# Mutations in a nanobody against intestinal fatty acid-binding protein

Target, intestinal fatty acid-binding protein: MAFDGAWKIDRNENYDKFMEKMGINVVKRKLAAHDNLKLIITQEGNKFTVKESSTFRNIEIVFELGVTFNYSLADGTELTGNWNLEGNKLVGKFQRVDNGKELNTVREIIGDEMVQTYVYEGVEAKRIFKKN

Starting nanobody, numbered sequentially along the chain: QVQLQESGGGLVQAGGSLRLSCTTSGFTPGVQVYSWFRQAPGEEREFVGAIFPAIGITDYADSVKGRFTISRDNAKNTFYLQMNSLKTEDTAVYYCAKFRLLGSLGKFTEREYWGQGTQVTVSS

The predicted pose of the binder on its target:
Amino acid sequence: MAFDGAWKIDRNENYDKFMEKMGINVVKRKLAAHDNLKLIITQEGNKFTVKESSTFRNIEIVFELGVTFNYSLADGTELTGNWNLEGNKLVGKFQRVDNGKELNTVREIIGDEMVQTYVYEGVEAKRIFKKN
Amino acid sequence: QVQLQESGGGLVQAGGSLRLSCTTSGFTPGVQVYSWFRQAPGEEREFVGAIFPAIGITDYADSVKGRFTISRDNAKNTFYLQMNSLKTEDTAVYYCAKFRLLGSLGKFTEREYWGQGTQVTVSS
Repeated sequence: MAFDGAWKIDRNENYDKFMEKMGINVVKRKLAAHDNLKLIITQEGNKFTVKESSTFRNIEIVFELGVTFNYSLADGTELTGNWNLEGNKLVGKFQRVDNGKELNTVREIIGDEMVQTYVYEGVEAKRIFKKN
Repeated sequence: QVQLQESGGGLVQAGGSLRLSCTTSGFTPGVQVYSWFRQAPGEEREFVGAIFPAIGITDYADSVKGRFTISRDNAKNTFYLQMNSLKTEDTAVYYCAKFRLLGSLGKFTEREYWGQGTQVTVSS
């Protein structure tokens, strides 16, 4: 499946401003900027298993397309929402539990890279992963 | 108990140098971050710089890059802020801080430990 594989963070675009808008303090933003994030993604039908590995935590997330679930960001922000496939894009529509504001995200394969775009309160950021 | 104690603050002329020390006590598990903040009168507390030993990186606020250096002495459980080419704008109470990040059950817990602060005054 298109998103299957081991992915390693290569670079970020506008990620500090995105995190600042999310209310993440400067120490956490500095740490996140240097995090060596890895994702292992496996898709079986509509079921995705995503293993996140970083300096700060190792977690496994399991979700089904179109099925709402809860997810905690590394800084403790709680989200609720779902992922769907829209063409070749994996589209995530989430809301923060604490204030109801939307966090929308898209994963897309472009060449040998996976580009994840985030939008929160008008601020757009990207995290770009390369296949291991 | 984790305790942080600053020393080395004082009065210094513009263009001068000053070295602050922060002594920490006790072992703490998890990912450690050692940092300096400052607060001028009527301002919010401002990030100055930090060391992240787990990844071997030091990072600084733009306003102090090239003038301030953070270092750590593992044997003495002490980290330092070397301040060079001081400006009157650097006048503030300087705080050392230690951040501990622990992962548990898919999220992490942050604990913050702060010193009481030391005054740095830069005269013209």

All structures and binding changes described here were predicted by computer, and none was measured in the laboratory.

## Valine in place of Phe52

With valine in place of Phe52 in the binder's CDR2, predicted binding got worse. The phenylalanine ring had rested against Leu31 on a target helix, whereas the valine could not be placed reliably. A short, branched side chain may have covered less of that hydrophobic surface. The starting design remained the template, the best design so far and the basis for the next mutation.

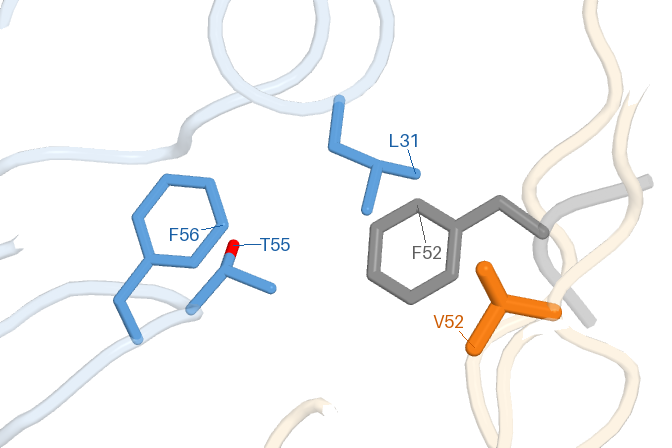
Valine (orange) in place of Phe52 (gray), with target Leu31, Thr55 and Phe56 (blue). Dashes in these pictures mark polar contacts in a single prediction; the text goes by what most predictions agree on, which may be fewer bonds.

## Leucine in place of Ile55

Relative to the template, leucine in place of Ile55 seemed to leave predicted complex formation unaffected. In CDR2, isoleucine had touched target His34, and leucine touched target Leu31 instead. Moving the side chain's branch point apparently traded one contact for another of similar worth, and the mutation was not kept.

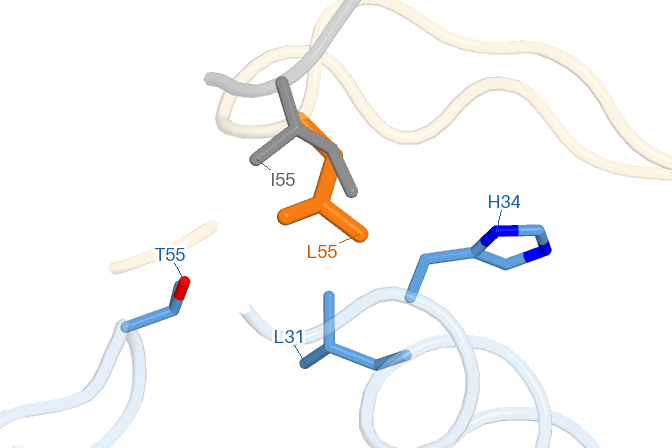
Leucine in place of Ile55, with target Leu31, His34 and Thr55.

## Tyrosine in place of Gly103

Tyrosine in place of Gly103 gave a better predicted binder. This CDR3 glycine had only grazed target Phe56, while tyrosine lay against target strand residues Arg57 and Ile59. An aromatic ring plausibly suited both the flat end of arginine and the hydrocarbon of isoleucine.

Elsewhere, binder Val31, Ile55 and Leu101 gained contacts with target Thr55, Leu31 and Lys28, respectively. Binder Val33 left target Leu31, binder Gly106 lost its backbone hydrogen bond to target Arg57, and binder Lys107 lost its salt bridge to target Glu78. This design became the template.

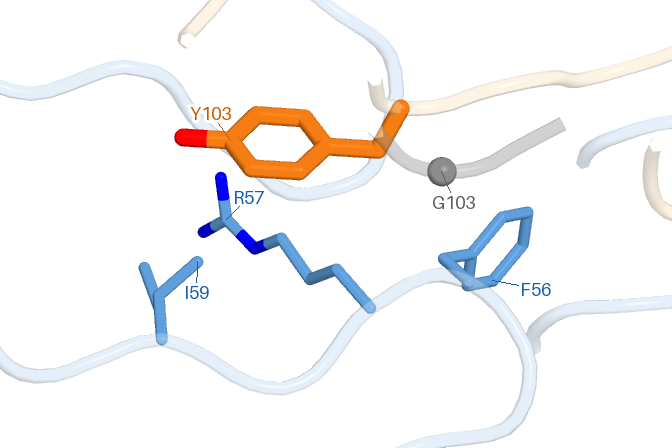
Tyrosine in place of Gly103, with target Phe56, Arg57 and Ile59.

## Aspartate in place of Tyr103

Compared with the new template, aspartate in place of Tyr103 weakened the modelled association. The packing against target Arg57 and Ile59 disappeared, and aspartate found no lasting partner despite the arginine's opposite charge. Together with glycine, this suggested that the position rewarded reach and a broad surface. Tyr103 stayed.

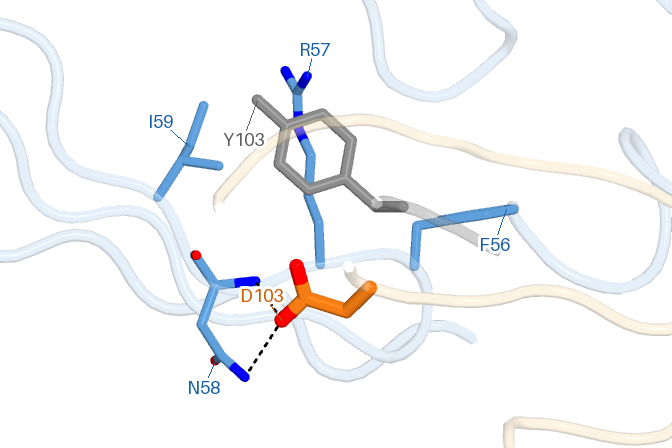
Aspartate in place of Tyr103, with target Phe56, Arg57, Asn58 and Ile59.

## Glutamine in place of Phe52

Glutamine in place of Phe52 was predicted to strongly disfavor complex formation. In this template the ring lay against target Lys30 and Leu31, but the position of glutamine was uncertain. Its flexible, polar side chain was perhaps a poor match for leucine and the hydrocarbon stem of lysine. Phe52 was retained.

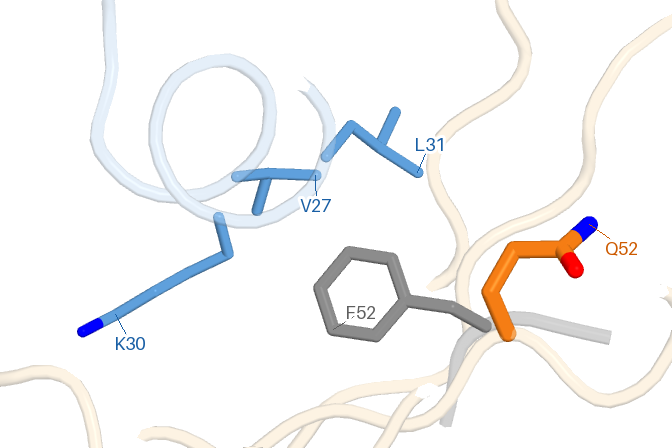
Glutamine in place of Phe52, with target Val27, Lys30 and Leu31.

## Tryptophan in place of Phe108

Incorporating tryptophan in place of Phe108 reduced predicted affinity. The CDR3 phenylalanine had contacted target Phe56, Arg57, Ala74 and Gly76. Tryptophan kept all but Arg57 and added a hydrogen bond to the backbone of target Ala74. However, binder Val31 and Glu110 lost their packing against target Thr55 and Lys28, respectively. The larger ring may have shifted the binder enough to outweigh the new bond, and the template was unchanged.

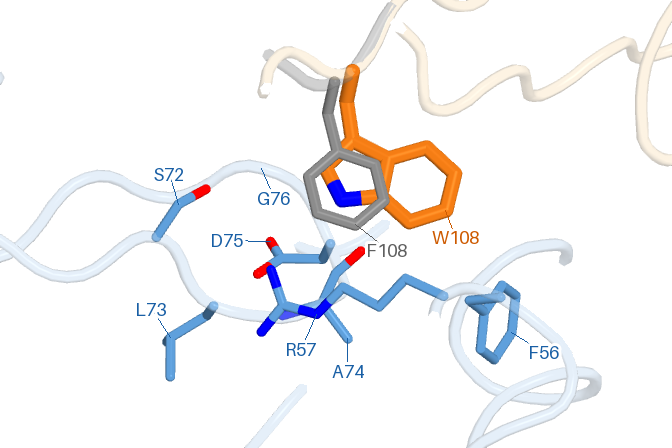
Tryptophan in place of Phe108, with target Phe56, Arg57, Ala74 and Gly76.

## Valine in place of Leu101

When it came to valine in place of Leu101, computed binding got worse. This CDR3 leucine had spanned target Lys28 and Phe56, while valine reached only Phe56. Binder Glu110 also lost a hydrogen bond to target Asn25. Since leucine and valine are both hydrophobic, length was the likely difference. Leu101 stayed.

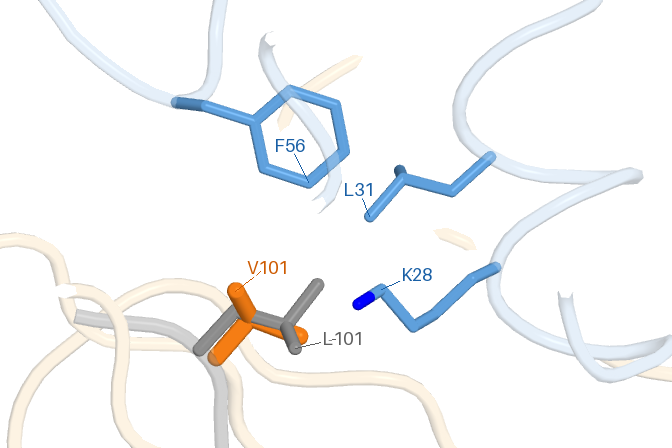
Valine in place of Leu101, with target Lys28, Leu31 and Phe56.

## Proline in place of Ala54

Against the template, proline in place of Ala54 appeared to make little difference to modelled complex formation. The CDR2 alanine had merely brushed target Thr55, and proline made no persistent contact, although binder Ile55 lost touch with target Leu31. Such a peripheral position could apparently tolerate proline's rigid backbone. The mutation was not carried forward.

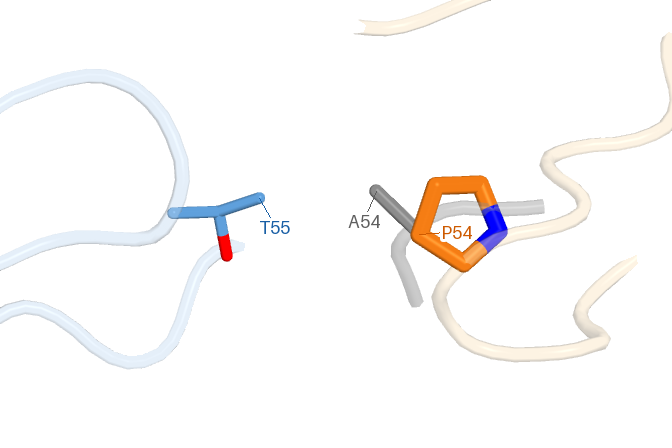
Proline in place of Ala54, with target Thr55.

## Leucine in place of Ile55, alongside Tyr103

Leucine in place of Ile55, now made with Tyr103 present, yielded a better predicted binder. Here isoleucine already touched target Leu31 and His34, and leucine kept both while adding target Thr55. The same mutation had earlier only exchanged partners, so Tyr103 may have altered how CDR2 sat against the target. A mutation's value can depend on its background. This design became the template.

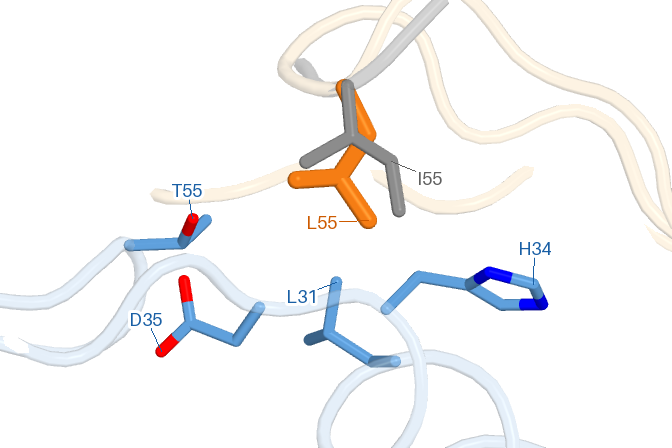
Leucine in place of Ile55, with target Leu31, His34, Asp35 and Thr55.

## Aspartate in place of Glu110

Relative to that template, aspartate in place of Glu110 did not appreciably alter the predicted association. The shorter CDR3 acid preserved the packing and salt bridge with target Lys28 but gave up the hydrogen bond to target Asn25. Binder Phe108 meanwhile exchanged target Asp75 for Arg57. The charge pair seemed more important than the hydrogen bond, and Glu110 remained.

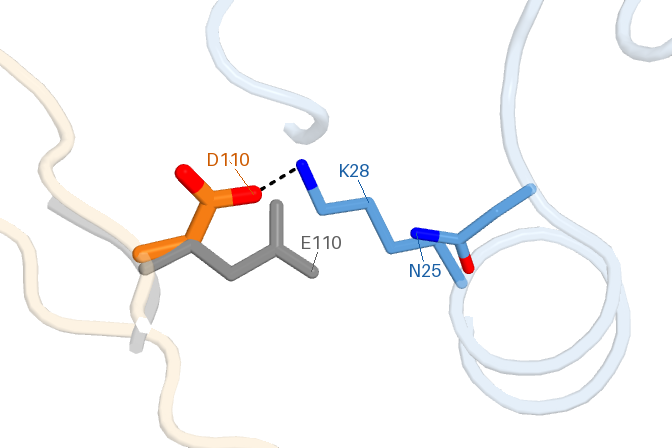
Aspartate in place of Glu110, with target Asn25 and Lys28.

## Valine in place of Phe99

Valine in place of Phe99 heavily disfavored complex formation in the prediction. Both side chains touched target Val27 from CDR3, so the contacts did not explain the size of the loss. Possibly the ring filled space that valine left empty, or supported the loop's shape. Phe99 was retained.

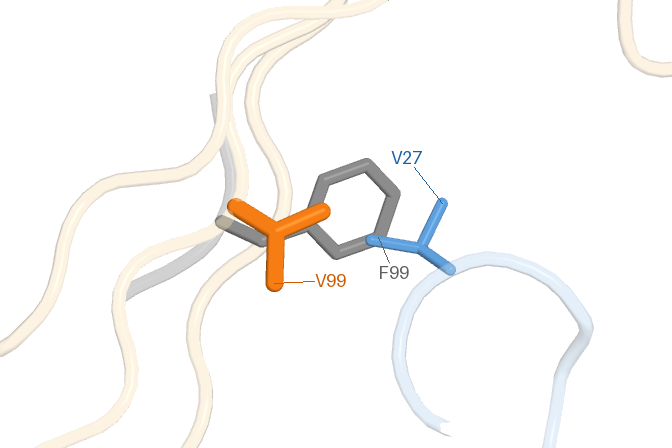
Valine in place of Phe99, with target Val27.

## Tyrosine in place of Phe108

Introducing tyrosine in place of Phe108 left expected affinity about the same. Tyrosine kept the contacts with target Asp75 and Gly76 but lost those with target Lys28, Phe56 and Ala74. Binder Glu110 lost its hydrogen bond to target Asn25 and its packing against target Lys28, while binder Phe47 gained target Val27. The contacts did not reveal why these losses cost so little. The template kept Phe108.

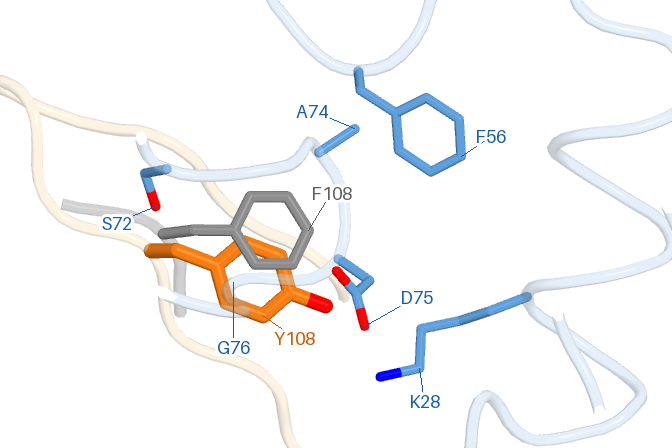
Tyrosine in place of Phe108, with target Lys28, Phe56, Ala74, Asp75 and Gly76.

## Tyrosine in place of Asp59

As for tyrosine in place of Asp59, predicted binding worsened. The CDR2 aspartate had formed a salt bridge with target Lys30 and a hydrogen bond to target His34. Tyrosine still lay against that lysine and hydrogen-bonded to it, but both original polar links vanished, as did binder Phe47's contact with the lysine. A neutral hydroxyl probably could not replace the negative charge, and Asp59 stayed.

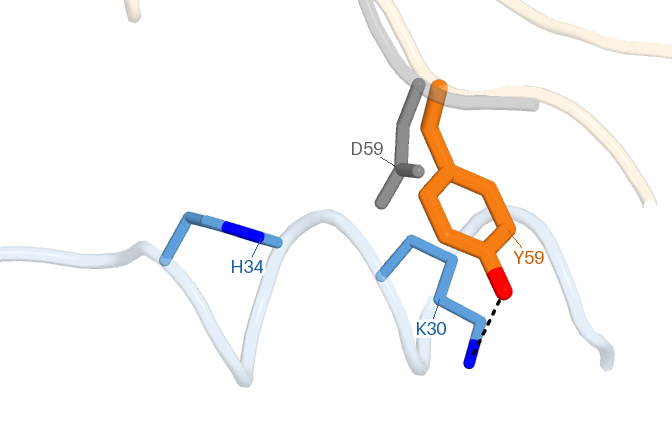
Tyrosine in place of Asp59, with target Lys30 and His34.

## Tyrosine in place of Phe99

Compared with the template, tyrosine in place of Phe99 seemed to leave computed complex formation unaffected. Tyrosine held on to target Val27 and also reached target Lys28 and Leu31. Elsewhere, binder Asp59 lost its hydrogen bond to target His34, binder Glu110 lost packing against target Lys28, and binder Phe108 swapped target Asp75 for Arg57. Set beside valine, this suggested that the ring was what counted. The mutation was not adopted.

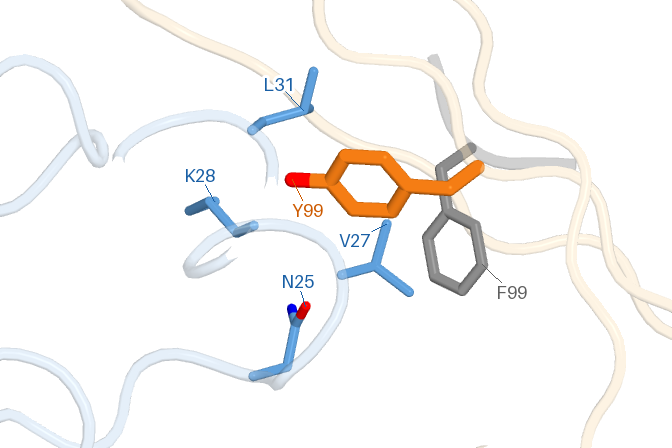
Tyrosine in place of Phe99, with target Asn25, Val27, Lys28 and Leu31.

## Tryptophan in place of Phe52

Tryptophan in place of Phe52 made a worse predicted binder. It touched target Lys30 and Leu31 as phenylalanine had, but binder Leu55 lost contact with target Leu31 and His34. The bulkier ring may have displaced its CDR2 neighbor. Phe52 stayed, having outperformed smaller, more polar and larger replacements.

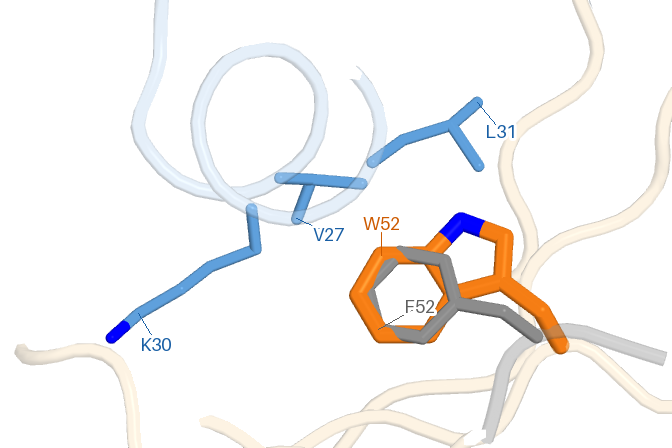
Tryptophan in place of Phe52, with target Val27, Lys30 and Leu31.

## Valine in place of Ile57

Relative to the template, valine in place of Ile57 strengthened the predicted association. Both CDR2 side chains rested against target His34, so the contacts offered no explanation. Removing one carbon may have allowed an easier fit beside the histidine. The mutation was kept.

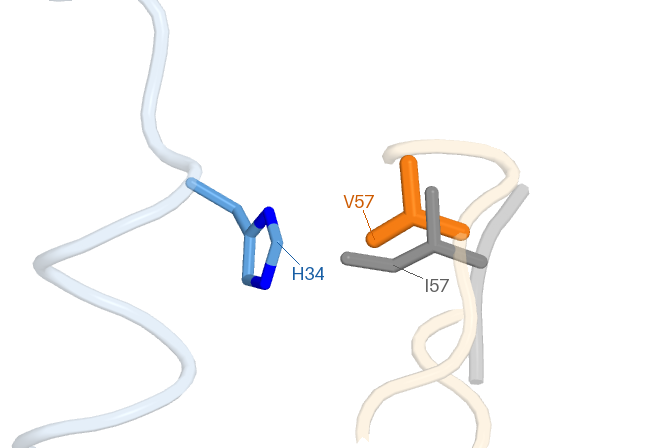
Valine in place of Ile57, with target His34.

## Leu55, Val57 and Tyr103 together

The best design overall carried leucine in place of Ile55, valine in place of Ile57 and tyrosine in place of Gly103. Its predicted binding was far better than the starting design's, although the modelled interface was only moderately certain.

Its sequence: QVQLQESGGGLVQAGGSLRLSCTTSGFTPGVQVYSWFRQAPGEEREFVGAIFPALGVTDYADSVKGRFTISRDNAKNTFYLQMNSLKTEDTAVYYCAKFRLLYSLGKFTEREYWGQGTQVTVSS

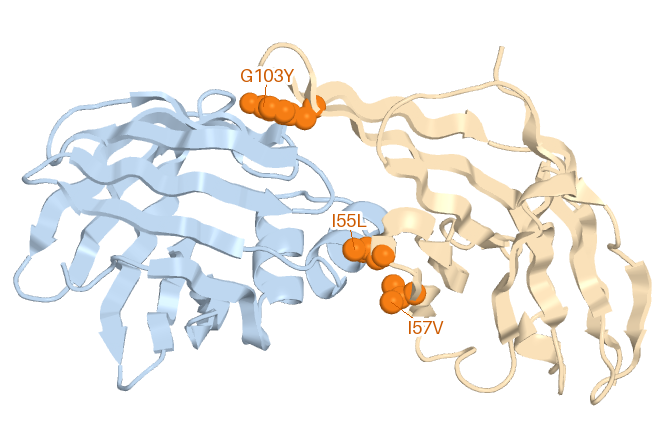
The whole complex, with the target pale blue, the binder pale orange and binder Leu55, Val57 and Tyr103 as orange spheres.

## What the predictions favored

The predictions favored a hydrophobic cover over the target's helical stretch from Val26 to His34. On the binder, this meant phenylalanine at 52, phenylalanine or tyrosine at 99, valine at 57 and, with Tyr103 present, leucine at 55. Framework Phe37 and Phe47 also lay against this stretch but were never varied.

The target's lysines were matched by acids: binder Asp59 for target Lys30, and glutamate or aspartate at binder position 110 for target Lys28. The rest of CDR3 did best with leucine at 101 reaching target Lys28 and Phe56, tyrosine at 103 against target Arg57 and Ile59, and a single aromatic ring at 108 beside target Gly76.

The binder mutations to avoid, by these predictions, were shortening to valine at 52, 99 or 101, enlarging to tryptophan at 52 or 108, replacing a ring with glutamine at 52 or aspartate at 103, and giving up the charge at 59 for tyrosine.